# Reading a nanobody interface on a bacterial PIN domain protein

A histidine, able both to form hydrogen bonds and to offer a flat ring to its neighbors, marked this site on a bacterial PIN domain-containing protein. The binder was a nanobody of 120 residues. All structures and changes in binding described here were computed, and none was measured.

Target: MYSFDASSMIHAWDNYPPENKHFDSLWEWFSNKMQSKEFVISKKAFEEVSHKIPECGTWLQDNNIKIYDLTSKSILRAKDIKALLGIIEEEYTKGVGENDLFIIAIAQELGTTLVTEEGRQGVLPALKSNYKIPAVCNMASVGVENCNFLNLLK

Starting nanobody: QVKLQQSGGGLVQPGGSLRLSCAASESVSNLVAMGWYRQAPGNQRELVATIIIEIYESYADSVKGRFTISRDNAKNTVYLQMNNLEPGDTAVYYCNLLVKIGPRIHYDYWGQGTQVTVSS

Predicted starting complex, target first:
């Protein structure tokens, strides 16, 4: 089962637009995976997609993507991840933001592979608060499998 | 300027096979899709087969199991293997390369077209 962050959905929408007939079968495949609940999205990621690209958000709803909201467990998990990164109060830096923490925590709770276009950091930043989504997911105490859109198609 | 040179095609009996080739004059950057379209008289051009991002293959329902798209990266060439041909496959076949030139903006390179005729 795969869950999407906003970057992965925006990437697909911009690079392979569904109005171009070349991509008809790709978007049919997406729709089938969403209807079978193999592809899901967190409410935080869905809200970000819908804000940035309202038509993409509408398409996701029309295709019945399962949307997972925060639970008390995922909220606590996001707080634990925030603490692991050394982020105090609202002192976010160049790394993951608050919505990213919720998206990661929901993927952890569901046991999904998180699909993200955020860059992998071959040399990790000195400050954990500068970790991007893949680096945070790869922390042993977080343990969220993750891939980009290209790897998803393989 | 990229140019697409098609080869193959011709007249074949029902049940026969053909292999179409499409060679690009040079390697293409920002290539998103490669494909084959066909157009019969009085019809609009329709997508027959495509490779998206060099990985995801897709076929029109009418050709699934009979046609196979493939690529030779060293030769900048895309192929369409057409097996068990039917009279309904009679059309002009066009190869296409789709290139991304901006957000949601793409450019099509088209080959010159190759006639395929399946005699009935």
């Amino acid at each position: 089962m795969y869950s999407f962050d906003a970057s992965s959905m925006i990437h697909a929408w911009d690079n392979y637009p569904p109005e171009n007939k070349h991509f008809d079968s790709l978007w049919e495949w997406f729709s089938n995976k969403m209807q079978s609940k193999e592809f899901v999205i967190s409410k935080k990621a869905f809200e970000e997609v819908s804000h940035k690209i309202p038509e993409c958000g509408t398409w996701l709803q029309d295709n019945n993507i399962k949307i997972y909201d925060l639970t008390s467990k995922s909220i606590l998990r996001a707080k634990d991840i925030k603490a692991l990164l050394g982020i105090i109060e609202e002192e976010y830096t160049k790394g993951v933001g608050e919505n990213d923490l919720f998206i990661i925590a929901i993927a952890q709770e569901l046991g999904t592979t998180l699909v993200t276009e955020e860059g992998r950091q071959g040399v990790l930043p000195a400050l954990k608060s500068n970790y991007k989504i893949p680096a945070v997911c790869n922390m042993a105490s977080v343990g969220v499998e993750n891939c980009n859109f290209l790897n998803l198609l393989k | 300027q990229v140019k697409l040179q098609q080869s193959g095609g011709g007249l074949v009996q029902p049940g026969g096979s053909l292999r179409l080739s499409c060679a690009a004059s040079e390697s293409v950057s920002n290539l998103v899709a490669m494909g084959w379209y066909r157009q019969a008289p009085g019809n609009q051009r329709e997508l027959v087969a495509t490779i998206i991002i060099e990985i995801y293959e897709s076929y029109a329902d009418s050709v699934k199991g009979r046609f196979t798209i493939s690529r030779d990266n060293a030769k900048n060439t895309v192929y369409l293997q057409m097996n068990n041909l039917e009279p309904g496959d009679t059309a002009v076949y066009y190869c296409n390369l789709l290139v991304k030139i901006g957000p949601r903006i793409h450019y099509d390179y088209w080959g010159q077209g190759t006639q395929v005729t399946v005699s009935s």

Numbering runs sequentially along each chain, without an antibody scheme. The histidine was target H22, in a helical stretch with F23, S25 and L26. The site also included target W13 through N20 and the C-terminal L150, L153 and K154. Substitutions always refer to the binder, and each round was compared with the baseline, the best design up to that point.

## Round 1: I52R, Y56P, N96G

In CDR2, I52 lay against target Y16 and F23, while Y56 contacted S25 and L26 and hydrogen-bonded to the S25 backbone. In CDR3, N96 hydrogen-bonded to H22. Judged against the baseline, the substitutions conferred greatly diminished predicted binding. No reliable complex emerged. A charge among aromatic rings, a constrained backbone or the missing hydrogen-bonding groups could each have contributed.

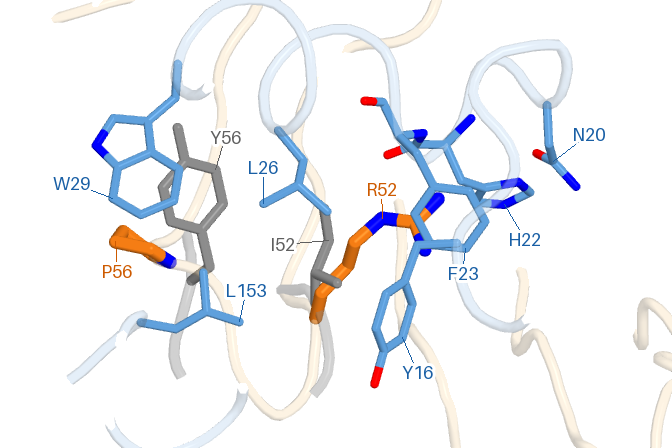
I52R and Y56P laid onto the earlier pose near target Y16, F23 and L26, with old side chains gray, new ones orange and target residues blue. In every panel, a dashed line is a polar contact in that particular model; the discussion ignores those that don't recur across predictions.

## Round 2: I52L, I53L, I55V, D108R

The CDR2 isoleucines together covered target Y16, F23, L150, L153 and K154, and D108 in CDR3 grazed H22. In a word, the prediction was worse, and by a wide margin. The variant had no dependable placement, so altered CDR2 shape could not be separated from the charge reversal.

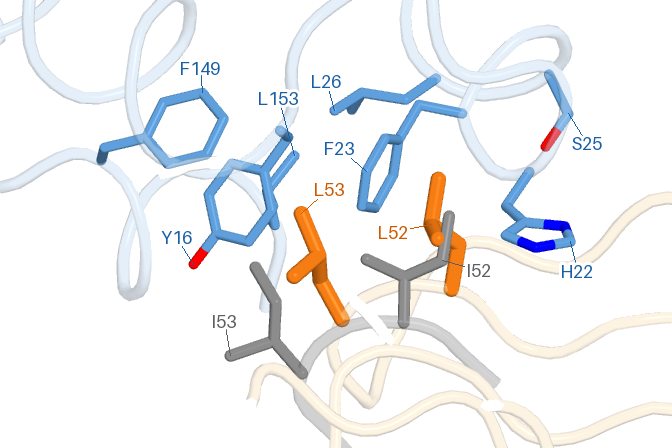
I52L and I53L near target Y16, F23 and L153.

## Round 3: L98N, H106L

In CDR3, L98 rested on target H22 and F23, while H106 touched P17 and hydrogen-bonded to the N15 backbone. The pair was unfavorable for predicted binding. N98 kept only H22. L106 reached P17, N20 and F23 but could not make the hydrogen bond, suggesting that polar and nonpolar groups had traded places to poor effect.

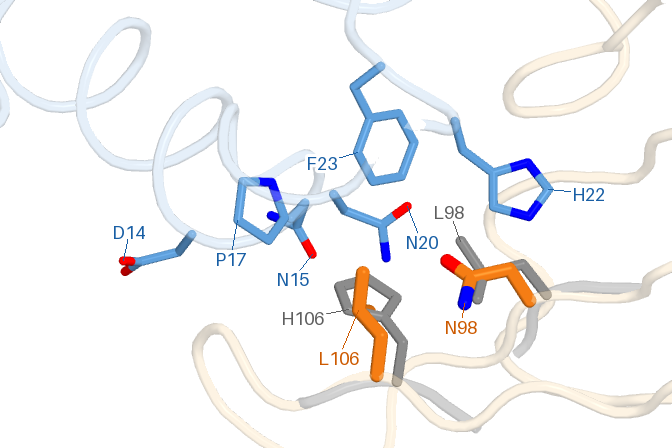
L98N and H106L among target N15, P17, H22 and F23.

## Round 4: I53E, I55S, L98I, H106R

Binder I53 and I55 met target Y16 and the C-terminal residues, L98 met H22 and F23, and H106 met N15 and P17. These changes decreased the binder's predicted affinity. E53 hydrogen-bonded to Y16, and R106 to the D14 and N15 backbone. However, I98 lost F23, R106 lost P17 and S55 scarcely reached the target, so lost packing may have outweighed the polar gains.

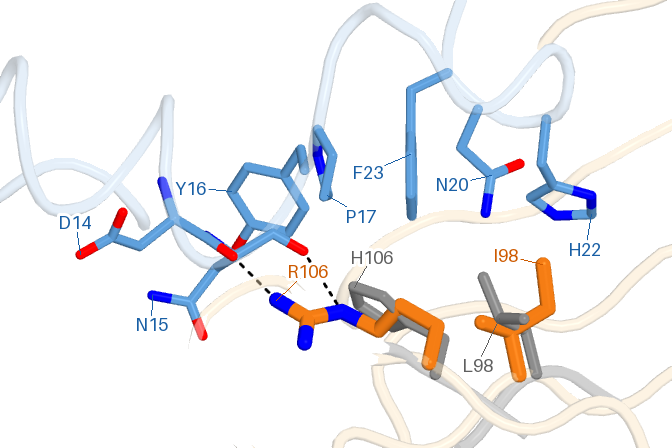
H106R and L98I beside target D14, N15, H22 and F23.

## Round 5: I52K, S58G, R104E, D108I

R104 in CDR3 formed a salt bridge with target E19, hydrogen-bonded to the W13 and D14 backbone and touched P17. I52 lay on Y16 and F23, S58 hydrogen-bonded to S25, and D108 brushed H22. Once substituted, the nanobody became a much weaker predicted binder. Its position was unresolved. Glutamate near acidic D14 and E19, and lysine among the aromatics, were both plausible liabilities.

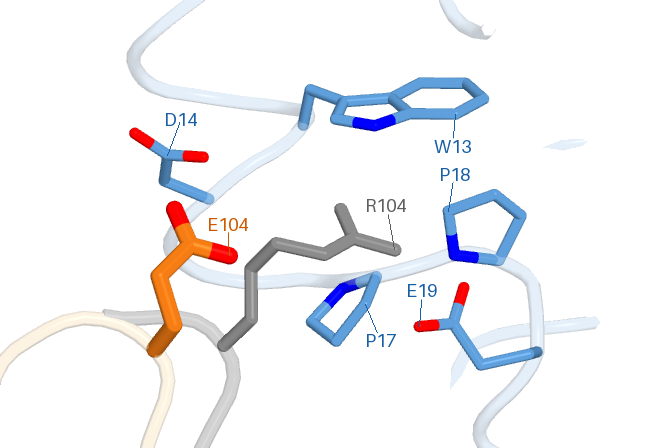
R104E laid onto the earlier pose beside target W13, D14 and E19.

## Round 6: I52D, I55L, R104I, H106E

Binder I52 contacted target Y16 and F23, I55 contacted L150 and K154, and R104 and H106 engaged the stretch from W13 to E19. In this variant, the modelled association was far weaker than in the baseline. No trustworthy pose was found. Isoleucine cannot form a salt bridge, and the added acids may have suited neither the aromatic patch nor the acidic stretch.

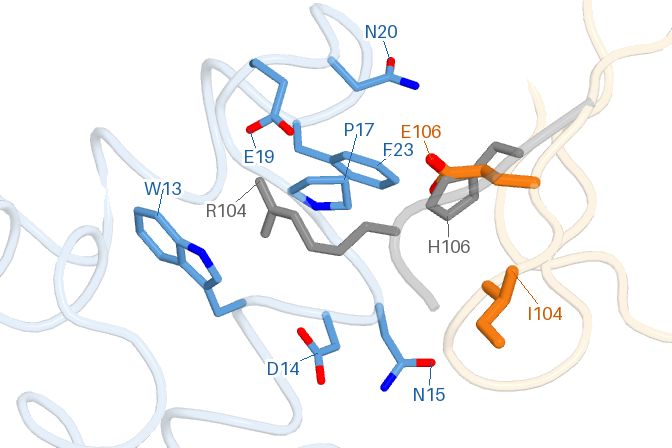
R104I and H106E laid onto the earlier pose near target D14, N15 and E19.

## Round 7: I55V, L98F

Binder I55 touched target L150 and K154, and L98 touched H22 and F23. Against the baseline, the pair conferred improved predicted binding and was carried forward. V55 settled on L153, while F98 extended its position's reach to P17 and N20. Binder A33 gained F23, and framework L47 gained K21 and H22, although binder Y37 left H22 and I53 left Y16. The broader ring may have helped, but neither substitution was tested alone.

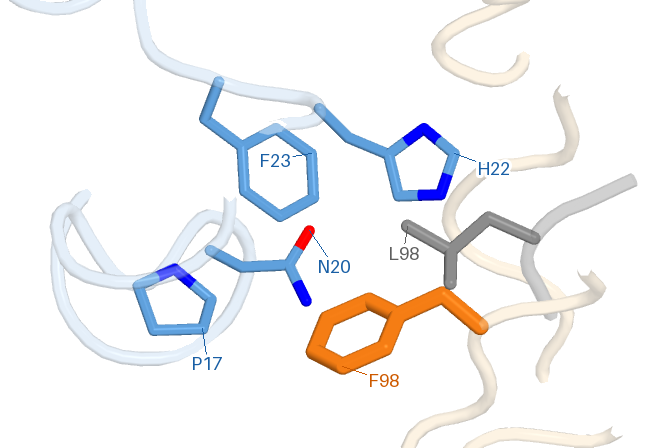
L98F among target P17, N20, H22 and F23.

## Round 8: G35N, R104Q, H106N

G35 in CDR1 just reached target H22. In this baseline, R104 touched the target's D14 and I53 and paired with the target's E55, while H106 contacted P17 and the D14 backbone. The predicted result was far worse. With no credible pose to inspect, the lost positive charge and crowding near H22 remained only candidate explanations.

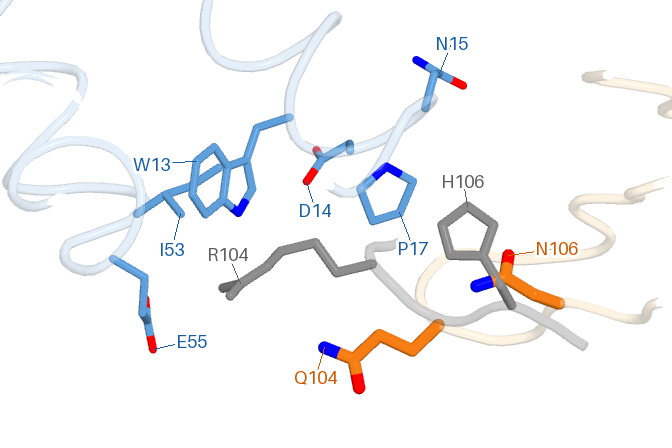
R104Q and H106N near the target's D14, P17, I53 and E55.

## Round 9: I53E, I105G

Neither binder I53 in CDR2 nor I105 in CDR3 held a persistent target contact. The pair was favorable for predicted binding and became the baseline. E53 hydrogen-bonded to target Y16 and lay against Y16 and L150, while G105 stayed clear of the target. Binder I52 gained L26, V55 gained K154, and Y56 shifted its hydrogen bond from the L26 backbone to that of S25. Glutamate's acceptance of a bond from the tyrosine hydroxyl may have helped, as may added flexibility in CDR3.

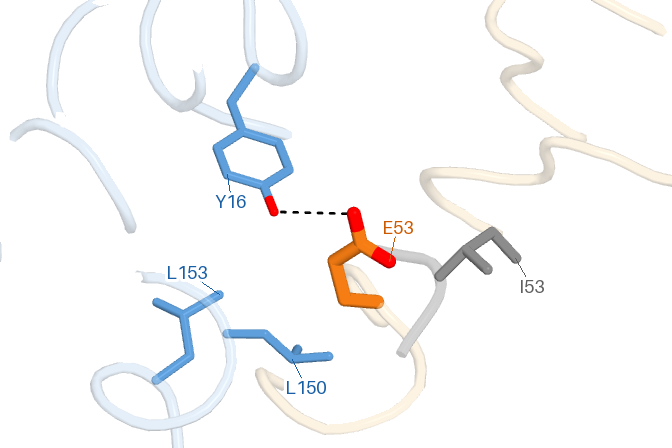
I53E beside target Y16, L150 and L153.

## Round 10: Y56N, S58E, F98Y, P103E

Binder Y56 covered target S25, L26 and W29, and F98 covered P17, N20, H22 and F23. S58 skimmed S25, as P103 did D14. The changes sharply decreased predicted affinity. N56 and E103 held no lasting contacts, Y98 lost H22, and binder I52 lost L26, though E58 touched S25. Removing the ring at 56 probably left a hydrophobic patch uncovered.

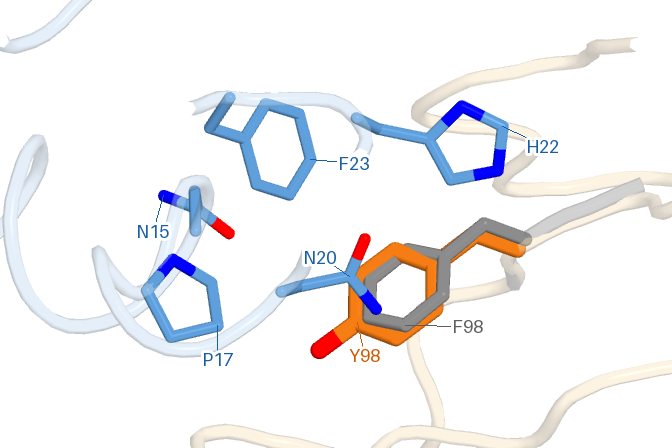
F98Y near target P17, N20, H22 and F23.

## Round 11: N96F, F98Y

Binder N96 hydrogen-bonded to target H22, which F98 also touched along with P17, N20 and F23. With both replaced, the nanobody was predicted to be neither appreciably tighter nor weaker, and the baseline stood. F96 lay against H22, and Y98 kept H22 and F23. Binder Y37 regained hydrogen bonding to H22 as A33 and L47 withdrew, so gains and losses apparently balanced.

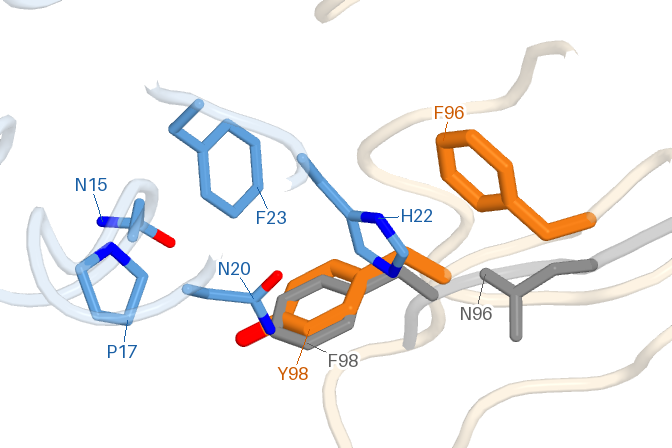
N96F and F98Y around target H22 and F23.

## Round 12: G35L, E53L, Y56T, F98Y

Binder G35 and F98 bordered target H22, E53 hydrogen-bonded to Y16, and Y56 spanned S25, L26 and W29. The variant's computed association was much weaker than the baseline's. It had no convincing placement. Since F98Y had appeared in a neutral variant, suspicion fell more on bulk at 35 and the losses in CDR2.

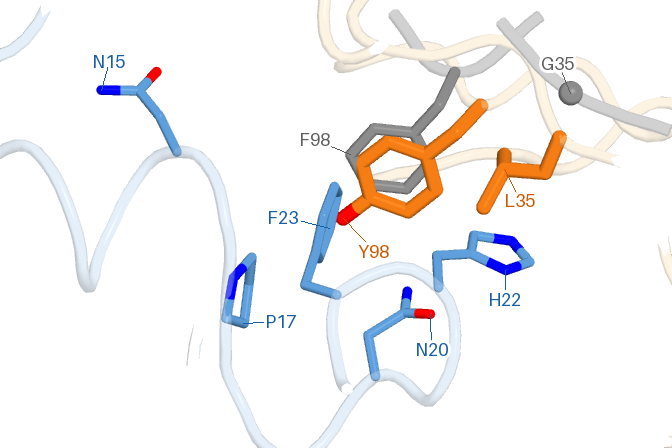
G35L and F98Y near target N20, H22 and F23.

## Round 13: T50S, F98S, P103N

T50 in CDR2 rested against target H22 and hydrogen-bonded to it. F98 spanned P17, N20, H22 and F23, and P103 grazed D14. Relative to the baseline, the set conferred greatly diminished predicted binding. S50 disengaged, S98 kept only H22, and N103 remained marginal. Binder Y37 returned to H22 while L47 left it. The smaller side chains probably enclosed H22 and F23 less well.

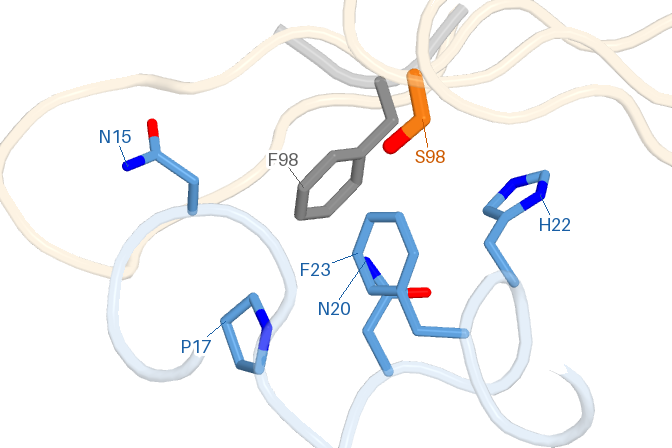
F98S beside target P17, H22 and F23.

## Round 14: G35T, I52W, Y56W, F98Y

Binder G35 and F98 sat by target H22, I52 touched Y16, F23 and L26, and Y56 touched S25, L26 and W29. The prediction, in short, was far worse. No complex could be placed with confidence. Every replacement added bulk, making overcrowding a reasonable guess.

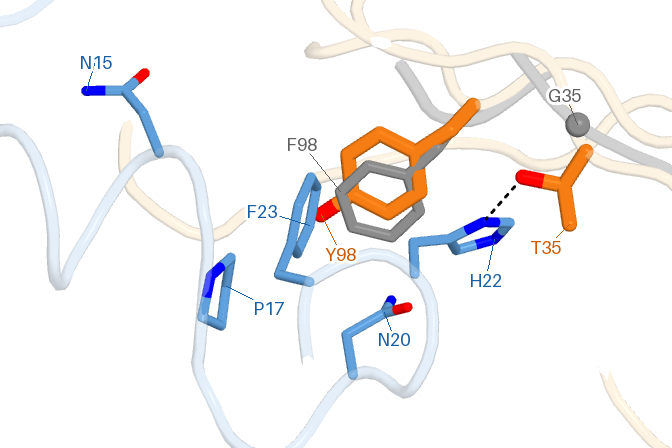
G35T and F98Y near target P17, H22 and F23.

## Round 15: S58D, F98H, D108L

Binder S58 and D108 made glancing contact with target S25 and N20, respectively, and F98 covered P17, N20, H22 and F23. The set was unfavorable for predicted binding. D58 hydrogen-bonded to S25 and H98 to H22, but H98 lost the other partners, L108 had none, and binder N96 lost its bond to H22. The new hydrogen bonds seemed not to repay the lost nonpolar coverage.

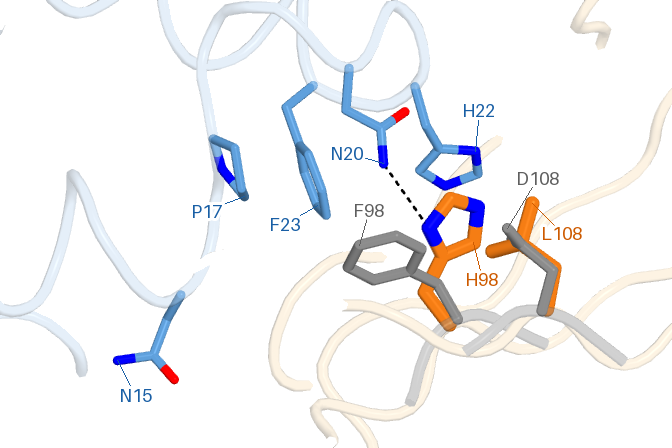
F98H and D108L near target N20, H22 and F23.

## Round 16: Y56F, S58G, F98L

Binder Y56 hydrogen-bonded to the backbone of target S25 and lay across S25, L26 and W29. S58 brushed S25, and F98 spanned P17, N20, H22 and F23. These changes increased predicted affinity and were kept. F56 preserved the packing without the hydrogen bond, G58 stayed peripheral, and the restored L98 held H22 and F23. Binder H106 bonded to the N15 backbone, while A33 lost F23. The hydroxyl at 56 appeared dispensable, but the contacts did not clearly explain the gain.

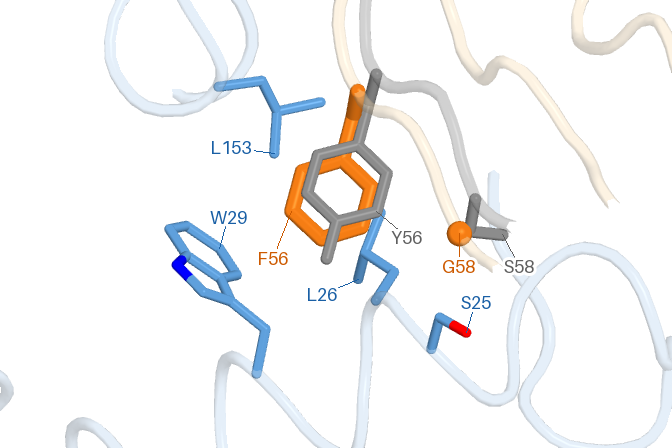
Y56F and S58G beside target S25, L26, W29 and L153.

## Round 17: E54G, E57T, G102R, P103S

Binder E54 and E57 in CDR2, and G102 and P103 in CDR3, all lacked stable target contacts. Once they were replaced, the nanobody became a tighter predicted binder and the new baseline. Only S103 engaged directly, hydrogen-bonding to target D14. Binder R104 gained W13 contact and a backbone hydrogen bond with D14, and F56 reached L153. Replacing proline may have let CDR3 settle, and a more positive binder may have suited the nearby acidic residues.

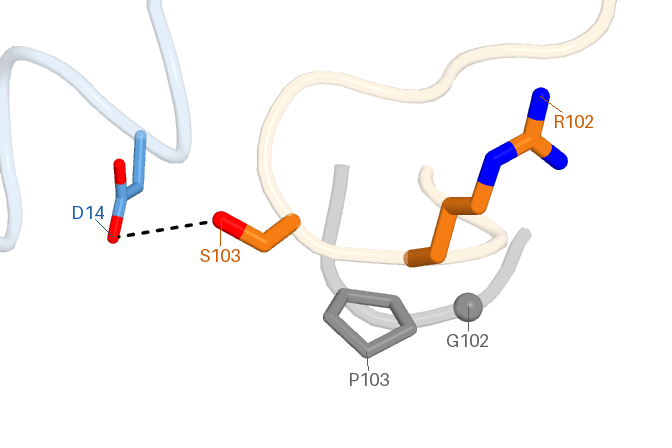
G102R and P103S near target D14.

## Round 18: I52L, G58N, R104H

Binder I52 touched target Y16, F23 and L26, and G58 skimmed S25. R104 engaged W13, D14 and P17 and formed a salt bridge with E19. In the variant, the predicted association was far weaker than in the baseline. L52 kept the same partners and N58 hydrogen-bonded to S25, but H104 retained only packing with W13 and P17. Contacts around H22 also rearranged. Shorter and mostly uncharged, histidine was probably a poor substitute for arginine.

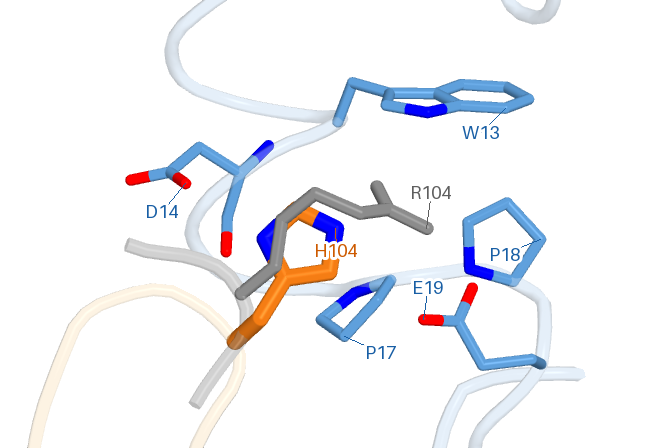
R104H beside target W13, D14, P17 and E19.

## The final design and what the target wants

The best design came from round 17. Its predicted binding was far better than that of the starting nanobody, and its interface was modelled with confidence.

Final nanobody: QVKLQQSGGGLVQPGGSLRLSCAASESVSNLVAMGWYRQAPGNQRELVATIIEGVFTGYADSVKGRFTISRDNAKNTVYLQMNNLEPGDTAVYYCNLLVKIRSRGHYDYWGQGTQVTVSS

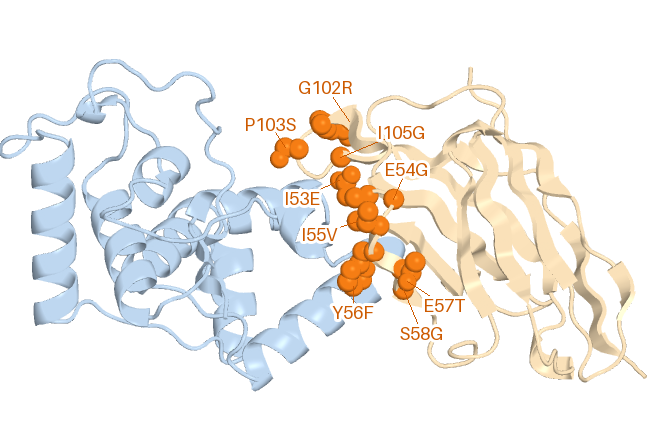
The whole final complex, with the target pale blue, the binder pale orange and side chains that differ from the start as orange spheres.

The predictions favored enclosing target H22 with binder A33, Y37, L47 and L98, with hydrogen bonds from T50 and N96. Position 98 did best with leucine or phenylalanine, reaching both H22 and F23. They also favored nonpolar cover for target Y16, F23, L26, W29 and L153, supplied by binder V32, I52, V55 and F56, with E53 hydrogen-bonding to Y16.

Along target W13 to E19, the preferred chemistry was polar: binder K100 and H106 for N15, S103 for D14, and a long, positive R104 for the backbone and E19.

Replacing binder I52, R104 or H106, enlarging G35, removing the ring at 56, or putting a small polar residue at 98 always accompanied poorer predicted binding. Because substitutions came in groups, these cautions were inferences from recurring patterns. Overall, the predictions favored adding hydrogen bonds only where the nonpolar fit was preserved.